Designing a minibinder against a bacterial DUF3224 domain-containing protein

The binder covers a face of this bacterial DUF3224 domain-containing protein that is built mostly from strands. Nonpolar side chains line the surface, along with glycine-rich loops and a few charged residues.

Target sequence: MGKSEATGTFEVRLTPAESGDGPIGTLSIDKTFQGDLQGTSVGQMLAFRTPVEGSAGYVAMERVTGTLAGRHGSFTLQHNGLMDRGAPSLAVVVVPDSGTDGLSGLTGTMEIIVSPGRHDYCFHYGLPA

Starting binder: QAEQDIFFKNVDAAFEVMYSNDEKLRKELAELFEELLKEGKLSESDRQILKEAIEALKKGDIEKYFRAFRRWAPFLFLI

Co-folded model of the target and the binder:
Amino acid sequence: MGKSEATGTFEVRLTPAESGDGPIGTLSIDKTFQGDLQGTSVGQMLAFRTPVEGSAGYVAMERVTGTLAGRHGSFTLQHNGLMDRGAPSLAVVVVPDSGTDGLSGLTGTMEIIVSPGRHDYCFHYGLPA
Amino acid sequence: QAEQDIFFKNVDAAFEVMYSNDEKLRKELAELFEELLKEGKLSESDRQILKEAIEALKKGDIEKYFRAFRRWAPFLFLI
């Protein structure tokens, strides 16, 4: 139908994996979402930082469980992020058909804005009627 | 690879301080960064960034710390 938009903030905690011998960093992600999307997520990140200042990349998957537009369920977000000498490029998308229960059929993309001590999100989503 | 290990083992502590106005946590992180500077495994760029971060942490200047941390761990400003 028409487009829908959910906004709010989240808190995020990163936990590095115990093994530190490889060139690719592995971290666990835990988030708590506030605002129009309310819930928590658990996920994993693979990241690589280059010796060039401001150049790095990551991919991640996180499973969100929560409530959106009065509907409760779960869904998975996939991240593809690059920083090219300070120039950001980010895609955060709902994995197709990952929604469950009240969120079955969920689609969407998420924008994230980071400032000191604060992560804002804007989630552009679609739900079947 | 040794630089990646040092970075990823310490990035969680560096990230957490942005959410806390806890003076003890800032002092502990500054001490951690000072120890990392004593090791011969950091690039000159990382050494400069950590020196700026240490100064900011000691002064309680969270904005300056945020700017240094953004240079050190740029991908964390995307998640």

The 79-residue binder meets this face with helix 1, parts of helices 3 and 4, and a C-terminal loop running from Pro74 to Ile79. Each round makes substitutions in the parent, the best design so far. All structures and outcomes here are computed, so each verdict reflects a model's assessment of the interface and not a laboratory measurement.

1. What does Q1S/F8M do to the starting design? Predicted binding is essentially unchanged, and the parent stays. Binder position 1 has no steady contact either way. In helix 1, Phe8 lies against target Gly25, Leu27 and Ala47, whereas Met8 rests on Pro16 and Gly25. A flexible nonpolar side chain seems an adequate replacement in this setting.

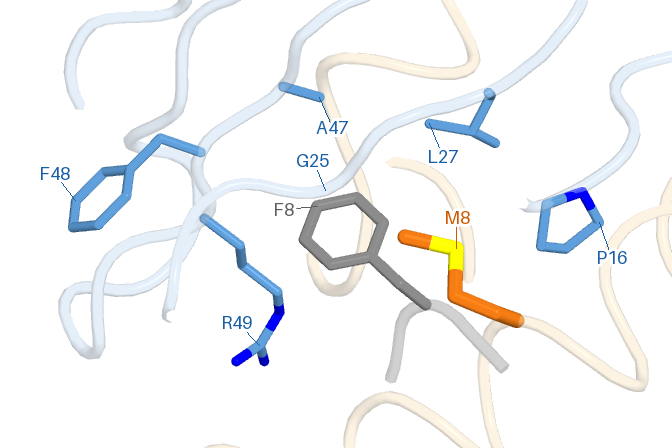
F8M near target Pro16, Gly25, Leu27 and Ala47, with the old side chain gray, the new one orange and target residues blue. These views use one predicted model apiece and draw its polar contacts as dashes; only those that persist from model to model count as bonds in the text.

2. How does Q4Y/Y19N, at opposite ends of helix 1, fare? It is predicted to be tolerated, without gain, and is not kept. Binder Tyr4 trades a hydrogen bond to the target's Arg49 backbone for packing on Gly20 and Asp21. Binder Asn19 leaves target Gly117 and His119 but bonds to the Val12 backbone. The gains may offset the losses.

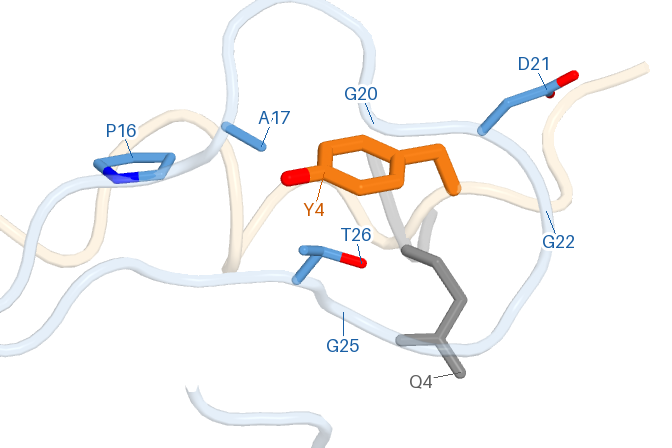
Q4Y near target Gly20 and Asp21, with the old binder laid onto the new pose.

3. What follows from Q1S/S45N/F77M? Predicted binding is improved, and all three substitutions enter the parent. In helix 3, Ser45 only grazes target Glu53, while the longer Asn45 hydrogen-bonds to it. In the binder's terminal loop, Met77 keeps the contact with target Val114 and adds Met83. Either change could help, but their effects are not separated.

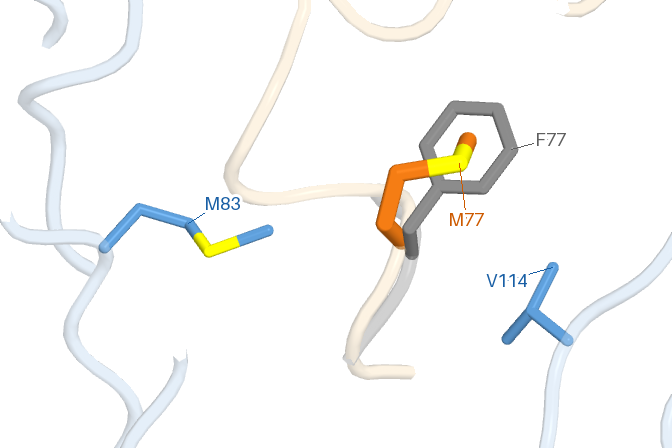
F77M beside target Met83 and Val114.

4. Does V11M/N45L/L78A help or hurt? Computed binding goes down. Binder Leu78 nestles among target Tyr58, Gly81, Leu82, Met83, Pro88 and Leu90, while the short Ala78 reaches only Tyr58 and Leu90. The binder's Leu45 side chain cannot hydrogen-bond to target Glu53. These losses probably outweigh the new packing of Met11 on target Leu14 and Leu27.

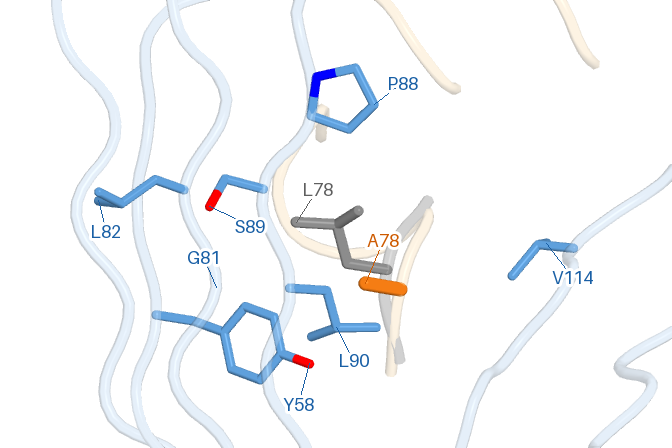
L78A among target Tyr58, Gly81, Leu82, Pro88 and Leu90.

5. What happens when M18W/E63F/P74W adds aromatic rings? Predicted binding is reduced. Binder Trp18 spreads over target Val114 and Pro116 through His119, but lacks the backbone hydrogen bond that Met18 makes to Gly117. Phe63 rests on target Pro116. Trp74 exchanges target Gly54 for Val114, and neighbouring Phe75 loses target Met45 and Tyr58, suggesting that the loop sits less well.

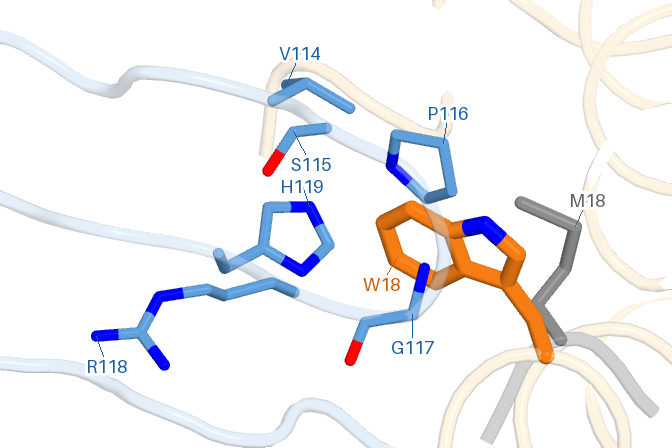
M18W along target Val114 through His119.

6. How does the interface take the more polar F8Y/P74D? Computed binding goes down sharply. Binder Tyr8 retains target Gly25 and Leu27 but loses Ala47. Where Pro74 sits against target Gly54 and Met83, Asp74 only skims the surface. A charge may suit this spot poorly, though the added hydroxyl at position 8 could also contribute.

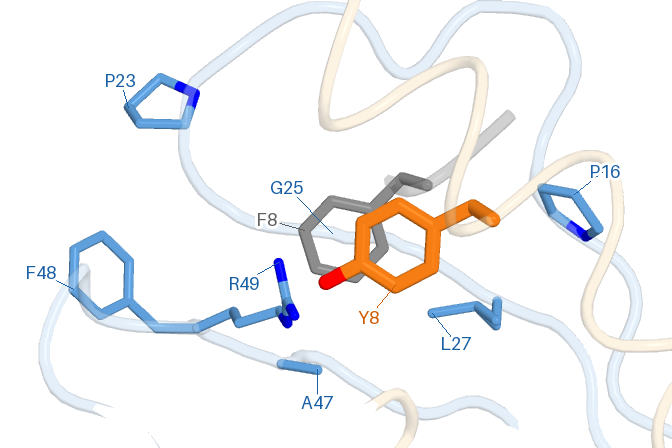
F8Y near target Gly25, Leu27 and Ala47.

7. What is the effect of F66L/R71G/P74I, in helix 4 and the following loop? It is predicted to be severely damaging. The binder cannot be placed reliably, so its new contacts are unknown. In the parent, Phe66 covers target Val114 through Pro116, and Arg71 forms a salt bridge with target Glu53. Glycine cannot make that bridge and may also loosen the helix.

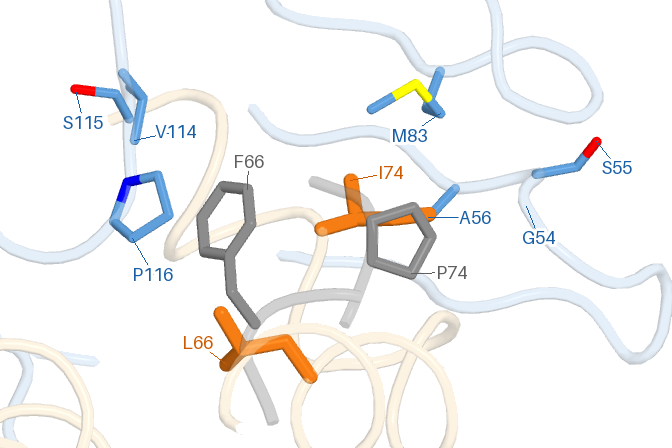
P74I and F66L with target Gly54, Met83, Ser115 and Pro116.

8. Where does Q4K/F66W/P74F lead? Predicted binding is greatly reduced. Binder Lys4 loses the hydrogen bonds from Gln4 to the target backbone at Pro23 and Arg49. Trp66 keeps the same partners and Phe74 adds target Gly86, but Met18 loses its bond to target Gly117. Extra bulk apparently fails to repay the lost polar contacts.

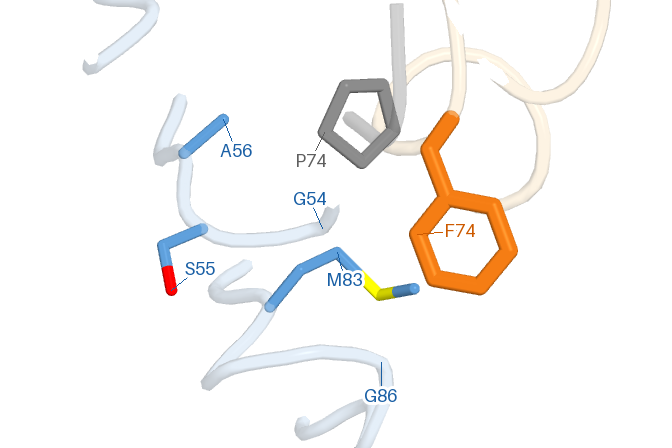
P74F beside target Gly54, Met83 and Gly86.

9. What comes of enlarging nonpolar side chains with F8W/P74L/L78F? Computed binding falls steeply. Binder Trp8 gains target Phe48 and a bond to the Pro23 backbone. However, Leu74 leaves target Gly54, and Phe78 loses target Tyr58, Gly81 and Leu82. Together with round 4, this suggests that leucine fits position 78 better than smaller or larger residues, though neither round isolates it.

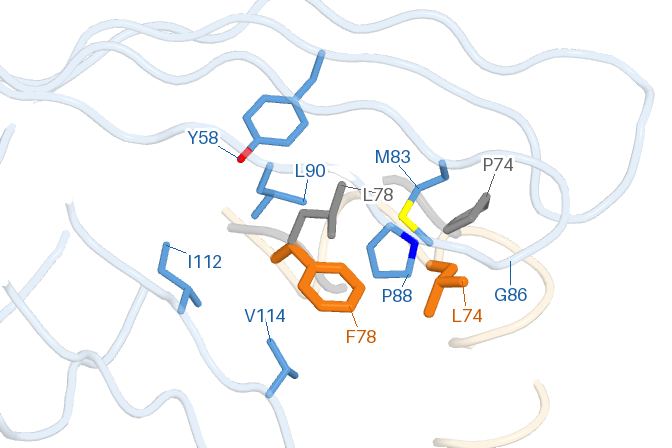
L78F and P74L near target Tyr58, Met83, Pro88 and Leu90.

10. How does F8M/A13K/F66W compare with the parent? Predicted binding is reduced. Binder Met8 holds only target Gly25, Lys13 finds no lasting partner, and Trp66 covers the same patch as Phe66. Further along helix 1, Met18 loses its bond to target Gly117 and Tyr19 its packing on Val12 and His119, so the helix may be less well seated.

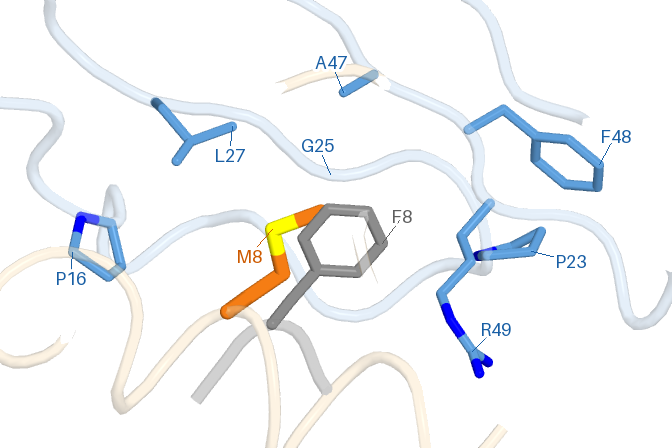
F8M with target Gly25, Leu27 and Ala47.

11. What does E16P/N45E/F66E do? The combination is predicted to be damaging. Binder Glu45 puts a negative charge beside target Glu53, replacing a hydrogen bond with likely repulsion. Glu66 bonds to the target's Gly117 backbone but gives up Val114 and Ser115. Proline at binder position 16 may also strain helix 1.

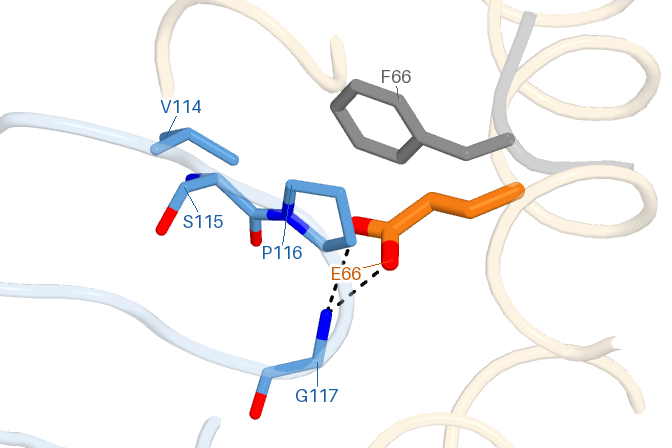
F66E beside target Val114 through Gly117.

12. And what of F8I/F15E/R71K? Computed binding goes down. Binder Ile8 preserves the partners of Phe8. Phe15, however, lies against target Val12, Leu14 and His119, and Glu15 retains only Leu14. Lys71 still touches target Glu53 but forms no salt bridge. The missing ring and bridge are both plausible causes.

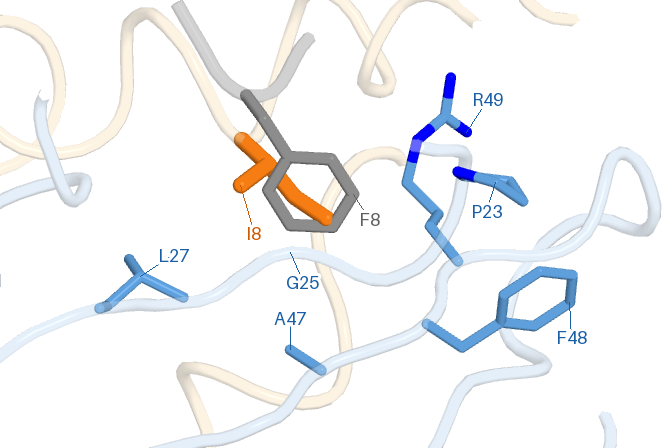
F8I against target Gly25, Leu27 and Ala47.

13. Does Q4F/D12E in helix 1 change anything? Predicted binding is reduced. The binder's Phe4 ring cannot make the hydrogen bonds of Gln4 and finds no steady contact instead. Glu12 shifts from target Pro16 to Arg13 and Thr15. A new salt bridge from binder Glu16 to target Arg13 apparently does not compensate.

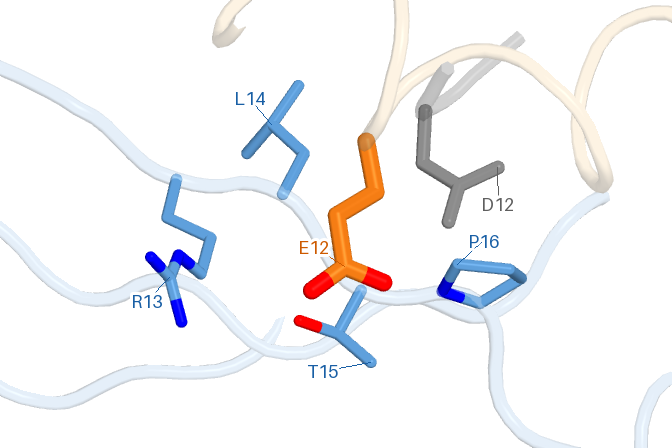
D12E along target Arg13 through Pro16.

14. What results from Q4N/M18L in the same helix? Computed binding goes up, making this the parent. Binder Asn4 gives up the bond to target Arg49 but keeps the one to the Pro23 backbone and now packs against that proline. Leu18 preserves the backbone bond to target Gly117. The shorter amide may fit more snugly, although Leu18 could share the credit.

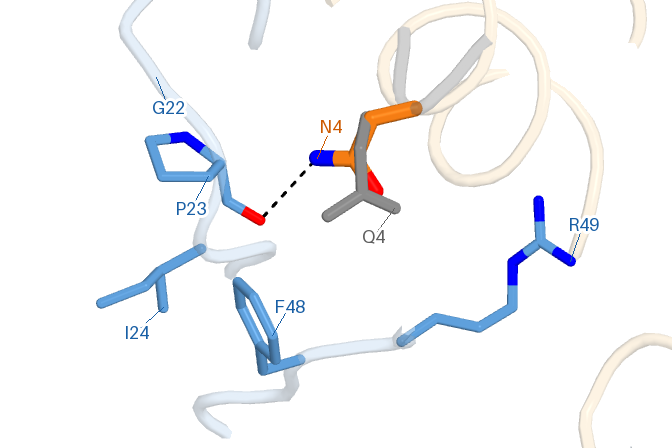
Q4N near target Gly22, Pro23 and Arg49.

15. What if E3P/E63A removes two negative charges? Predicted binding is reduced. Binder Pro3, like Glu3, only brushes target Arg49, and Ala63 loses a marginal contact with target Pro116. The contacts do not explain the result, though proline might disturb the start of helix 1.

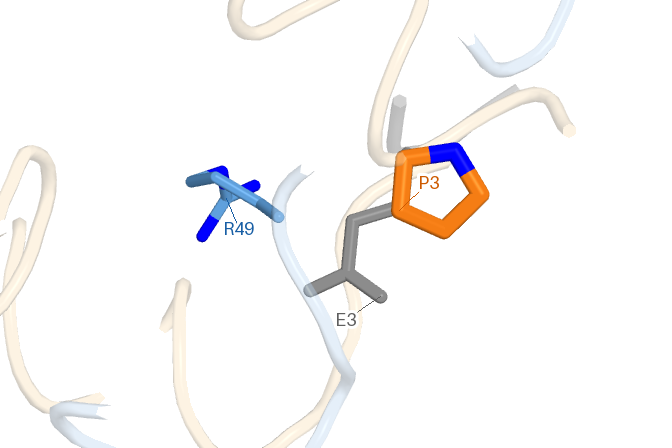
E3P beside target Arg49.

16. How does the parent respond to D5E/F8M? Computed binding drops sharply. Binder Glu5 loses a faint contact with target Gly20, and Met8 exchanges target Ala47 for Pro16. Binder Asn4, Phe7 and Asp12 lose their packing on target Pro23, Arg49 and Pro16, respectively. Since F8M is tolerated in round 1, the cost may come from Glu5 or from the changed background.

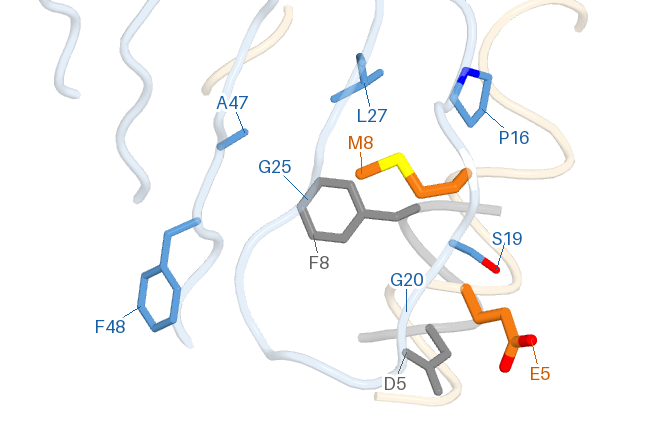
F8M and D5E near target Pro16, Gly20, Gly25 and Leu27.

17. What does L18A/Y19F do at the end of helix 1? It is predicted to be advantageous, and both substitutions are carried forward. Binder Ala18 keeps the bond to target Gly117, which needs only backbone atoms. Phe19 loses the hydrogen bond to target His119 but extends its packing to Val114 and Arg118. That broader fit may outweigh losses in the binder's loop, where Met77 leaves target Val114 and Leu78 no longer bonds to Tyr58.

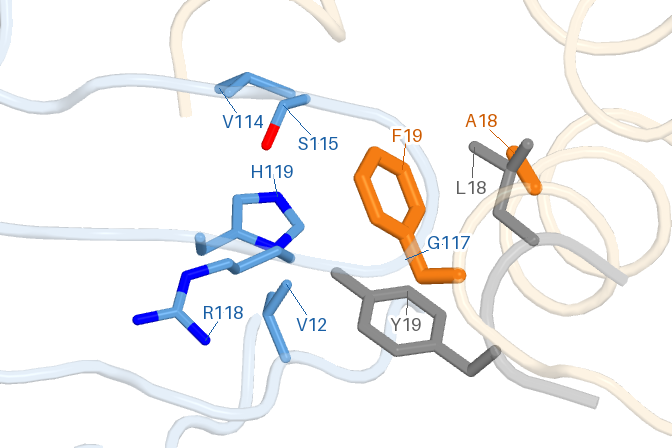
Y19F and L18A beside target Val114, Gly117, Arg118 and His119.

18. How does F8M/F15Y/K24E turn out? Predicted binding is greatly reduced. Binder Met8 loses target Ala47, and Tyr15 hydrogen-bonds to target His119 instead of packing on it. Nearby Phe19 loses target Arg118. Position 24, in helix 2, has no steady contact either way, so disturbed packing along helix 1 seems the likelier cause.

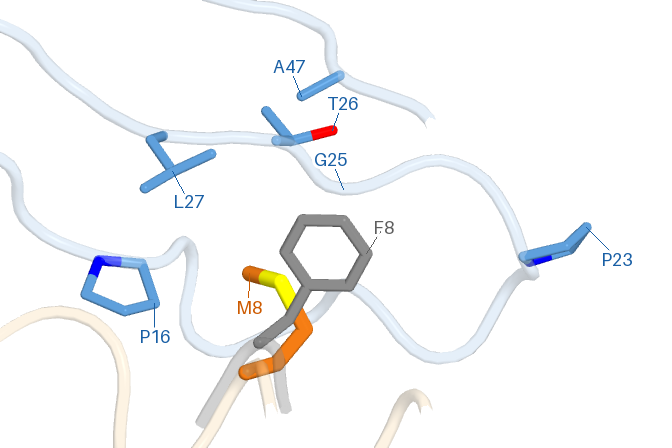
F8M near target Gly25, Leu27 and Ala47.

19. What is the outcome of E16R/W72L? The pair is predicted to be strongly damaging. Binder Glu16 has no steady contact, whereas Arg16 presses against target Arg13, bringing like charges together. In helix 4, Leu72 keeps the backbone bond to target Arg49. Repulsion is a plausible cause, and removing the tryptophan might also affect the binder's own fold.

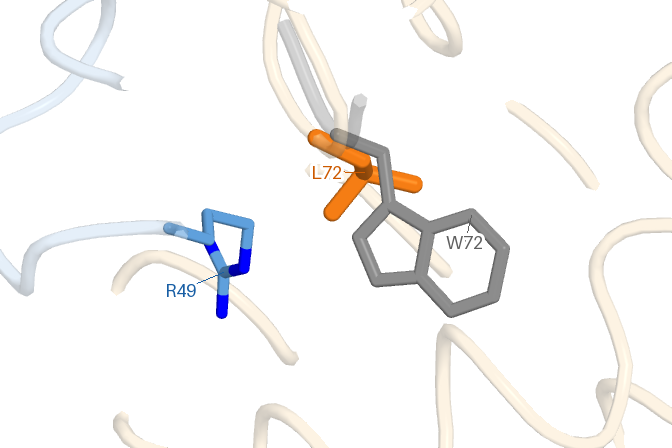
W72L beside target Arg49.

The best design comes from round 17 and carries Q1S/Q4N/M18A/Y19F/S45N/F77M. Its modelled interface is confident, and its predicted binding is greatly improved over the start.

Final binder: SAENDIFFKNVDAAFEVAFSNDEKLRKELAELFEELLKEGKLSENDRQILKEAIEALKKGDIEKYFRAFRRWAPFLMLI

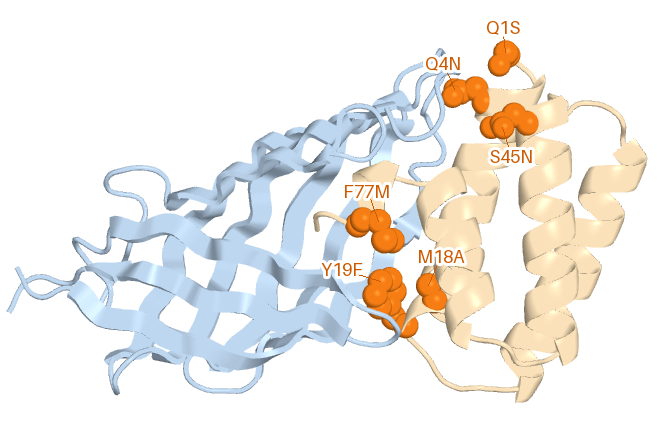
The whole final complex, with the target pale blue, the binder pale orange and side chains that differ from the start as orange spheres.

What does this target want from a binder? Substitutions always come in groups here, so preferences at single positions are inferences. Along helix 1, the predictions favor nonpolar rings: Phe8 on target Gly25, Leu27 and Ala47, Phe15 on Val12, Leu14 and His119, and Phe19 beside Val114 and Gly117 through His119. In the binder's terminal loop they favor proline at 74 and leucine at 78. The unvaried Phe75, Leu76 and Ile79 add hydrophobic cover over target Leu14, Met45 and Tyr58.

Around this core, the favored designs use a short amide at binder position 4 to reach the target backbone at Pro23, and alanine suffices at 18. Binder Asp46 and Arg71 pair with target Arg49 and Glu53, while Phe66 covers target Ser115 and Pro116. The predictions disfavor designs that replace binder Pro74, resize Leu78, make position 15 more polar, put proline in helix 1, or set like charges beside target Glu53 or Arg13.